# Shaping a minibinder against RimI

RimI is a bacterial enzyme that acetylates ribosomal protein S18. The site considered here consists mainly of a loop, the helix that follows it and a second helix nearby.

Target sequence: MEIRIATNDDIEYMMSSRLEMLKEVNSLDPDYQYSQSFVENSRSFFLDGQQTTVLALDGDRIAGCATMCYITLMPTFSHPTGKRAHLMNVYTAKDYRRQGIGMKMVSMLIDEAWNKGATEISLDATEDGRALYAKCGFTYSNECMVLVK

The starting design, a helical minibinder of 94 residues: SSKKLDDAVQILVDLVVLVAGNNPELQKKFIDKLENDKKFRKKIIKMMKEAGIKVTDEEFDEAVEEFKEDVKSPRFQQTMKNFPPNEKFLGLLQ

Backbone model:
């Protein structure tokens, strides 16, 4: 088992893992066809976006992945670097659960985000993930507001 | 194992990764507290409940036995290779 930060040479692993995870979490058919633009946007994000992806690989088989996305905002006194991060794309394949892979990947990405100067890490927790992320020290923010198009 | 039991064991695995990493003495201490420390047991059951997993005492004991096998497994130990405990989370054992 190899658990490491991905490079652009891993693009097909990152794309395969992302698209399979999305089918699972959205209960899509195994033969679901993503639009060409969605696939192209996702590939461009992995190749050129401000992100770190960790892959867990068992030979050529993908055991899991996780992605930290980096955000630049105007600096504030609480966030003087202007750097924040958003954790997403967290997935462990069914046959590889209960082996510590998921938490190890998340821990690696948290450390990477701090090392890159982020002063805050956010995520969109599912009900199932809420307790996991609380154990890592995540808390709810009462001040987040969203406007949806 | 059942979906509920599997999810309960996953929580124990996540916690031992945070607290103990690859340190066998800390892994053993975590297991010993799950089996023998009633206050620690209640804390972990509360964490499971907050994650939507309600276990009986019997189900918790079953999860602990499966968890002990997972920690001993070659796959878990290999995953933890070069992954030391994080001092930030050692307070959970206290």

Every structure and every effect of a sequence change below is computed, not measured. Each design makes one replacement in the parent sequence, meaning the best sequence so far, and only an improvement is carried forward.

## Around the target's Arg98 to Gly100 loop

Phe76Tyr adds a hydroxyl to a ring in the binder's fifth helix that rests against target Gln99 and Gly100. Predicted affinity is lower than for the parent sequence. The tyrosine keeps only the Gln99 contact, while binder Thr79 loses its hydrogen bond to the Gln99 backbone and its contact with Gly100. The hydroxyl may be hard to accommodate here, nudging the helix off the loop.

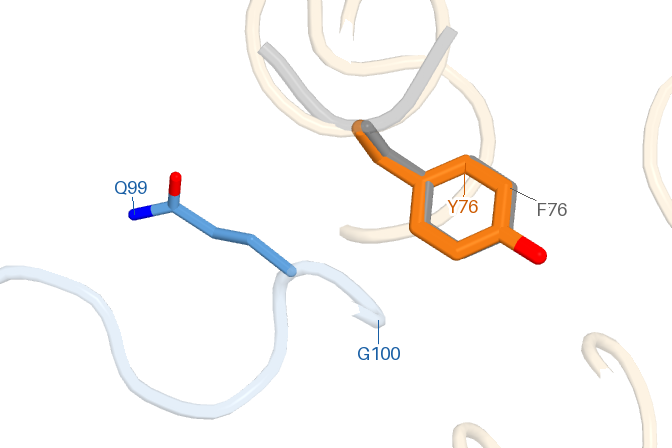
Phe76Tyr, with the old side chain in gray, the new one in orange, and target Gln99 and Gly100 in blue. Here and below, any dashes link polar atoms that lie close in one sampled model; the description keeps to bonds found in a majority of the models.

Val13Phe enlarges a residue in the binder's first helix that touches target Arg98. According to the prediction, this makes the binder far worse at holding the target. The ring still meets Arg98, but binder Gln10 and Asp70 no longer nestle against that arginine, and binder Thr79 leaves target Gly100. The extra bulk probably crowds out its neighbours.

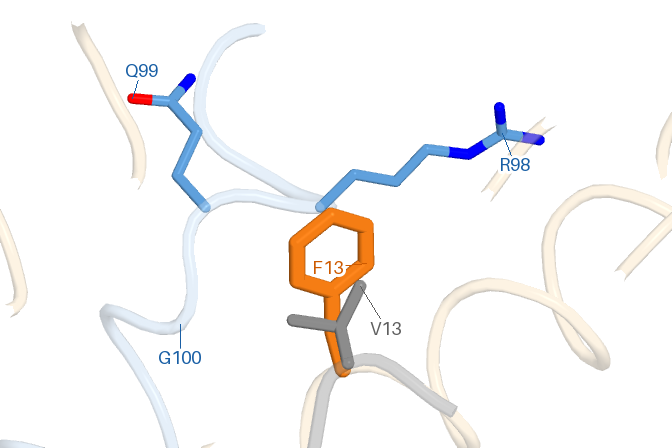
Val13Phe beside target Arg98, Gln99 and Gly100.

Met80Tyr replaces a flexible side chain in the binder's fifth helix that lies over target Gly100. The computed verdict is strongly detrimental. The binder can no longer be placed reliably, so there are no new contacts to read. Glycine lets a partner approach very closely, and a rigid ring may not fit where methionine can bend.

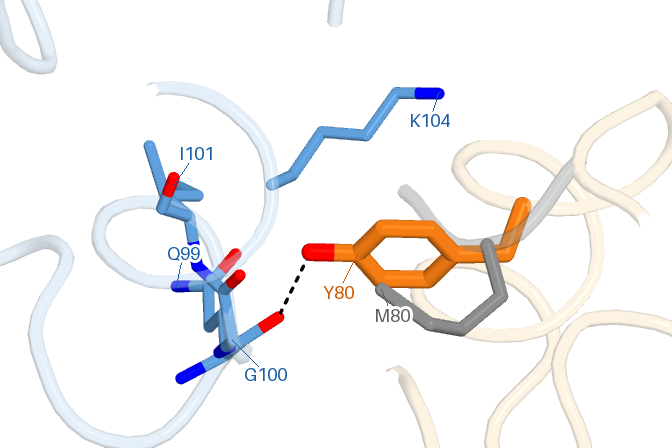
Met80Tyr with target Gln99, Gly100, Ile101 and Lys104.

## At either end of the binder's fifth helix

Phe83Glu puts an acid in a binder loop, where phenylalanine leans on target Lys104 and Ser107. Modelled affinity falls below that of the parent sequence. The glutamate hydrogen-bonds to Ser107 but forms no salt bridge with Lys104. That bond seems a poor exchange for a broad ring lying along the lysine's hydrocarbon stem.

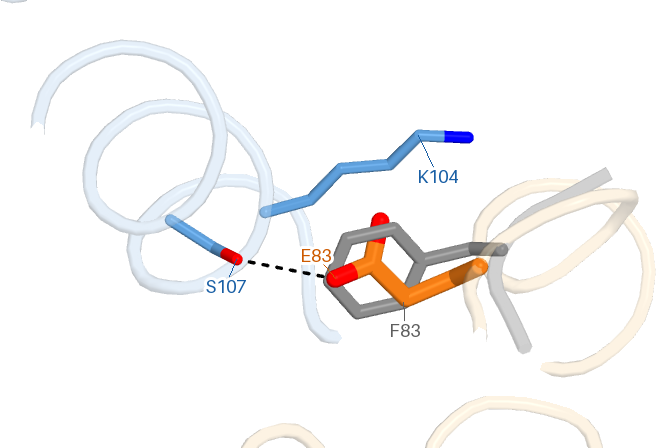
Phe83Glu next to target Lys104 and Ser107.

Arg75Met removes the charge from a binder residue that contacts target Gln99. The binder is predicted to hold the target about as well as before. Methionine touches target Tyr96 as well as Gln99, and binder Ser73 and Phe76 gain hydrogen bonds to Gln99. A longer list of contacts does not necessarily make a better design.

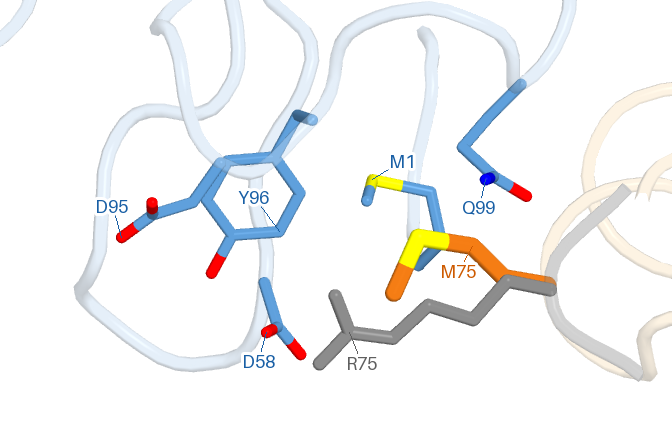
Arg75Met near target Asp95, Tyr96 and Gln99.

Arg75Pro exchanges the same arginine, beside target Gln99, for proline. The prediction finds it beneficial, and it joins the parent sequence. Proline simply keeps the Gln99 contact, so the contacts do not explain the gain. One possibility is that its restricted backbone steadies the beginning of the helix, which neither arginine nor methionine would do.

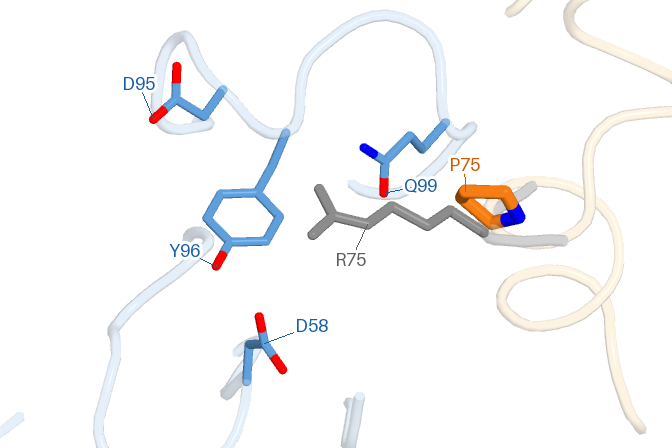
Arg75Pro near target Asp95, Tyr96 and Gln99.

## Facing the target's helices

Asp14Ile makes a residue in the binder's first helix hydrophobic, where aspartate sits against target Met103 and Leu132. Expected affinity is far lower than the parent sequence's. Isoleucine touches the same pair, but binder Val17 and Phe76 both lose target Gly100. Although the neighbours are greasy, a side chain that branches close to the backbone may disturb how the helix sits.

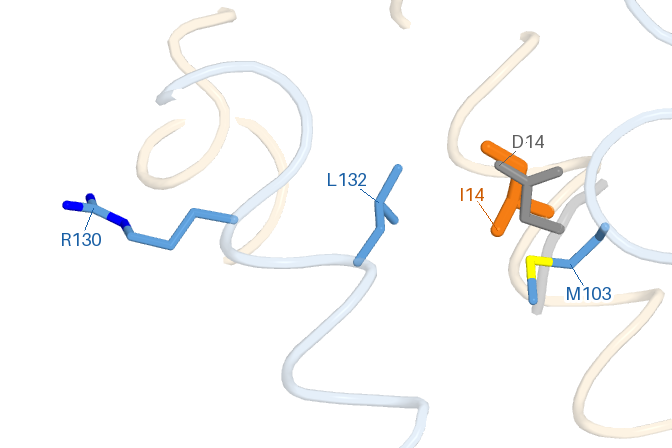
Asp14Ile with target Met103, Arg130 and Leu132.

Lys81Gln neutralizes a binder loop residue that only grazes target Lys104. In the prediction, the binder's hold is essentially unchanged. A backbone hydrogen bond to Lys104 appears, but such a bond need not depend on glutamine, and the side chain probably contributes little.

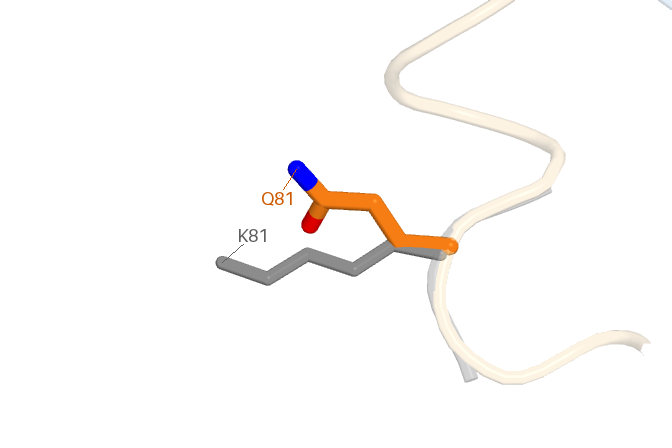
Lys81Gln, with no target residue close enough to be drawn.

Met47Asp brings a negative charge to the binder's third helix, where methionine touches target Lys135. The computed verdict is favorable, and the parent sequence now carries it alongside Arg75Pro. The aspartate forms a salt bridge with Lys135, and binder Leu92 also comes into contact with that lysine. The likely benefit is that the lysine's charged tip gains a partner while its stem keeps hydrophobic company.

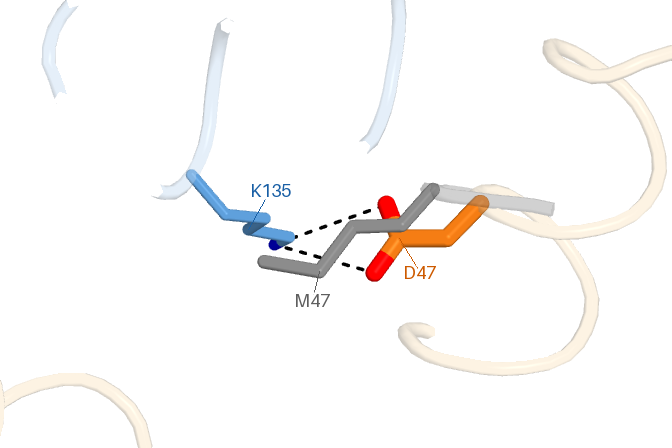
Met47Asp beside target Lys135.

Asp14Phe places an aromatic ring where the binder's aspartate meets target Met103 and Leu132. Predicted affinity drops relative to the updated parent sequence. The ring keeps both contacts and reaches target Cys136, but binder Val17 and Phe76 lose target Gly100, and binder Gln10 loses its hydrogen bond to target Arg98. Added contact with the helices apparently comes at the expense of the loop.

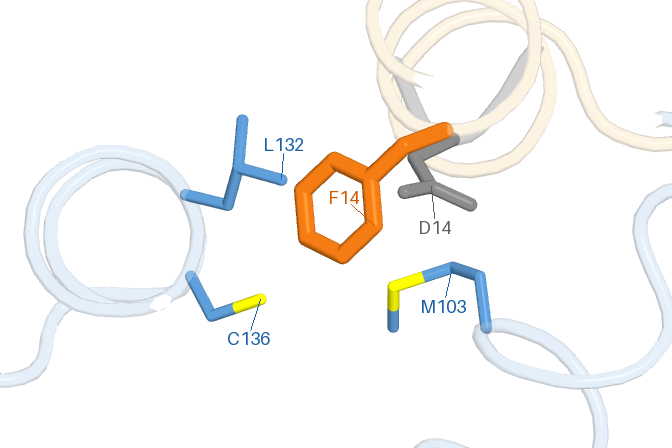
Asp14Phe among target Met103, Leu132 and Cys136.

## Along the backbone of the target's loop

Gln10Asp alters a residue in the binder's first helix that lies against target Arg98 and hydrogen-bonds to its backbone. The modelled binder is no better or worse at holding the target. Aspartate preserves both interactions and adds a salt bridge to target Arg97. Meanwhile, binder Phe76 loses target Gly100 and binder Met80 loses target Lys104, so the gains and losses may cancel.

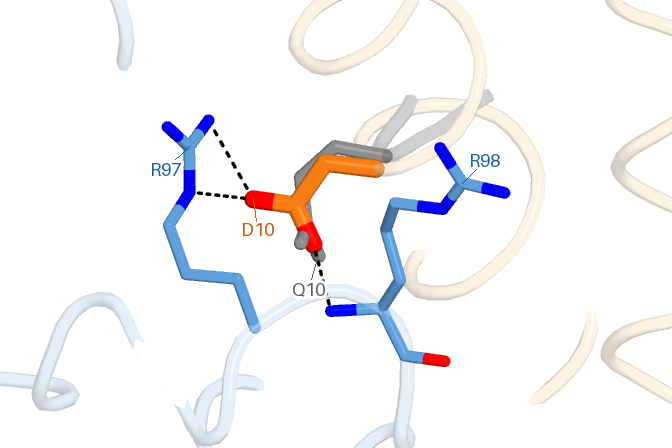
Gln10Asp with target Arg97 and Arg98.

Thr79Ala trims a binder residue that touches target Gln99, Gly100 and Ile101, hydrogen-bonds to the Gln99 backbone and makes a backbone hydrogen bond with target Lys104. The predicted effect is inconsequential. Alanine retains only the Lys104 bond, which suggests that the threonine side chain, however well connected, is dispensable.

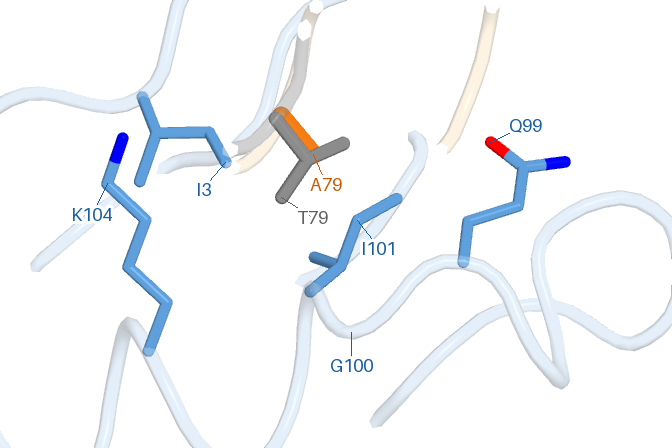
Thr79Ala near target Gln99, Gly100, Ile101 and Lys104.

Phe76Lys swaps the binder's ring against target Gln99 and Gly100 for a flexible, charged chain. Computed affinity is far below that of the parent sequence, and no dependable arrangement of the complex emerges. Together with the tyrosine result, this suggests that the spot needs a nonpolar group of closely matched shape.

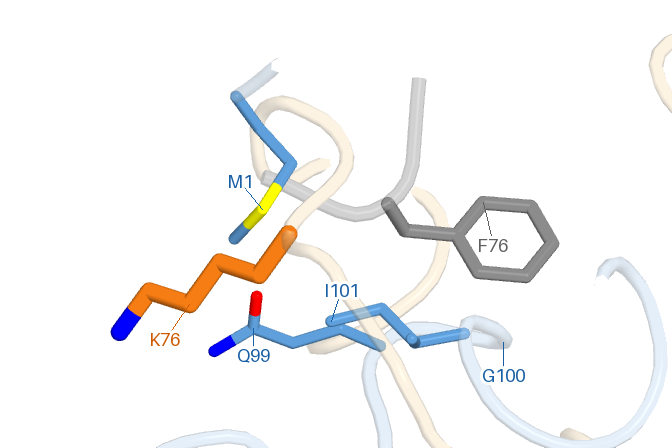
Phe76Lys laid onto the parent sequence's pose, with target Met1, Gln99, Gly100 and Ile101.

Thr79Asp introduces a charge where the binder's threonine meets target Gln99, Gly100, Ile101 and Lys104. According to the prediction, the binder becomes much worse at holding the target. Aspartate touches only target Met1, while binder Val17 loses target Gly100 and binder Pro75 loses target Gln99. Since alanine is tolerated, the trouble probably lies in the carboxylate, which is costly to bury and cannot donate a hydrogen bond to a backbone carbonyl.

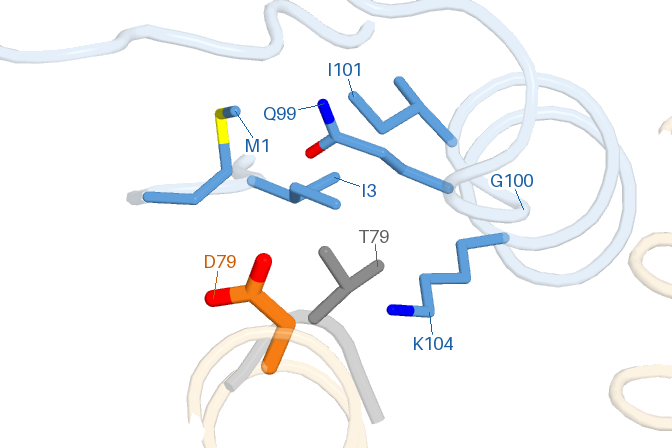
Thr79Asp with target Met1, Gln99, Gly100, Ile101 and Lys104.

## Beside target Met103 and Lys104

Asp14Ile returns, now in a parent sequence containing Met47Asp, with the binder's Asp14 still against target Met103 and Leu132. The computed verdict is again strongly detrimental. Isoleucine keeps those neighbours, but binder Val17 and Phe76 again leave target Gly100, and binder Met80 leaves target Lys104. The salt bridge gained elsewhere does not appear to rescue the fit.

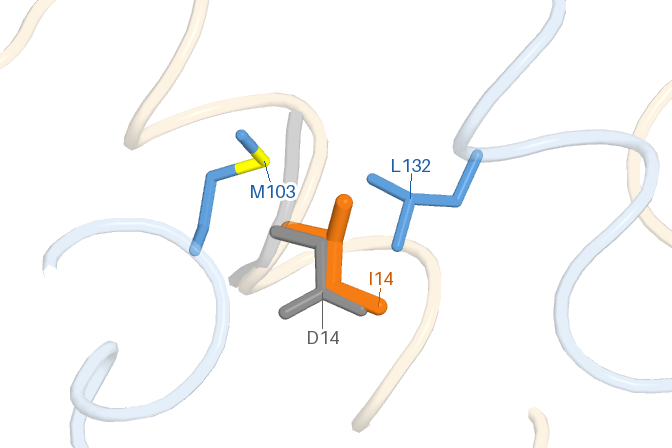
Asp14Ile against target Met103 and Leu132.

Asp14Gln offers target Met103 and Leu132 a neutral, polar side chain in place of that aspartate. Predicted affinity is similar to the parent sequence's. Glutamine maintains both contacts and hydrogen-bonds to the Met103 backbone, and the binder's contacts with target Gly100 survive. Set beside isoleucine and phenylalanine, it suggests that this position needs a polar, fairly slim side chain, with the charge optional.

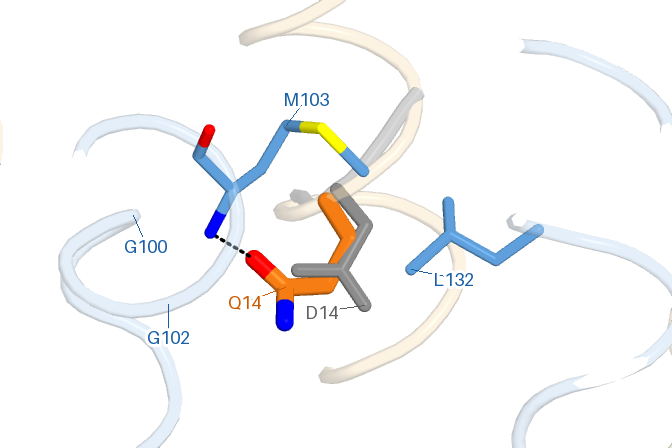
Asp14Gln with target Gly100, Gly102, Met103 and Leu132.

Phe83Gln puts an amide in place of the binder's ring on target Lys104 and Ser107. The binder is predicted to hold the target less well. Glutamine makes only glancing contact with either residue. Because glutamate also fares worse here, losing the ring is a likelier common cause than charge.

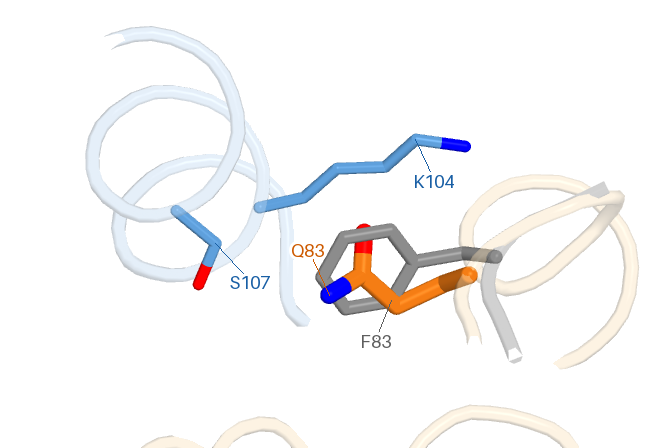
Phe83Gln next to target Lys104 and Ser107.

## The flank of target Arg98

Val9Ile adds a carbon to a residue in the binder's first helix that borders target Arg98. The computed effect is negligible, and the parent sequence stays as it is. Isoleucine makes the same contact, so there seems to be room for a little more bulk but no reward for it.

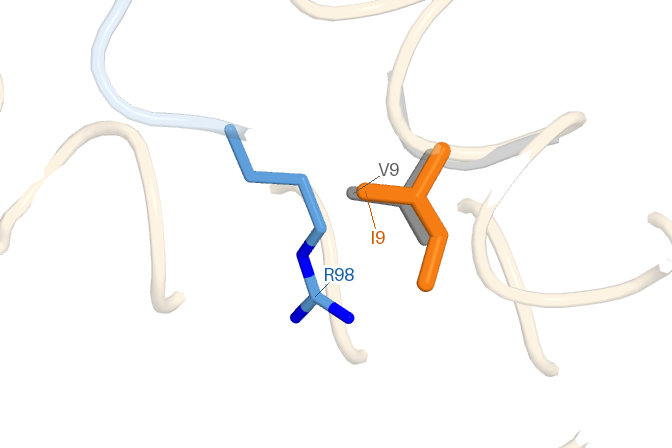
Val9Ile beside target Arg98.

## The whole interface

The best design carries Arg75Pro and Met47Asp, and is predicted to hold RimI far better than the starting design, with a confidently modelled interface.

Its sequence: SSKKLDDAVQILVDLVVLVAGNNPELQKKFIDKLENDKKFRKKIIKDMKEAGIKVTDEEFDEAVEEFKEDVKSPPFQQTMKNFPPNEKFLGLLQ

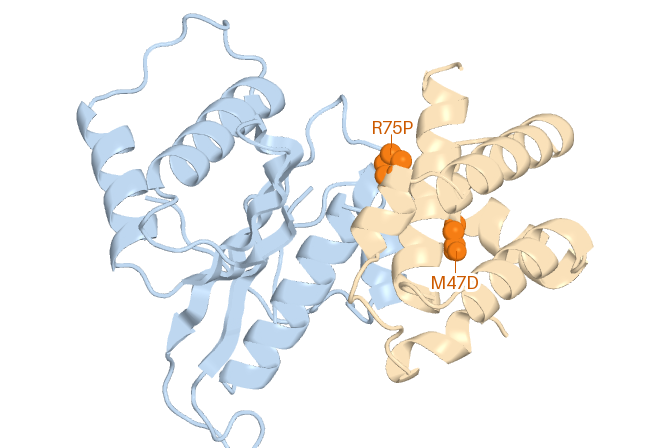
The final complex, with the target in pale blue, the binder in pale orange, and binder Pro75 and Asp47 as orange spheres.

The predictions favor a binder that sits closely on the target's loop from Arg98 to Gly100. Binder Asp6, Glu66 and Asp70 form salt bridges with Arg98, although none is varied here, and binder Val9, Gln10 and Val13 line the same residue. Binder Val17, Phe76 and Met80 cover Gly100, and many of the poorer designs lose part of that cover.

On the binder, the favored side chains are phenylalanine at 76 and 83, valine at 13, methionine at 80, proline at 75, and an aspartate at 47 to pair with target Lys135. Position 14 does best with a polar residue, either aspartate or glutamine, and position 79 with a small, uncharged one. Positions 9, 10 and 81 tolerate the replacements tried.

The predictions argue against bulkier rings at binder positions 13, 76 and 80, lysine at 76, aspartate at 79, and glutamate or glutamine at 83. They also disfavor bulky hydrophobic residues at 14, however inviting the target's nearby methionine and leucine may look.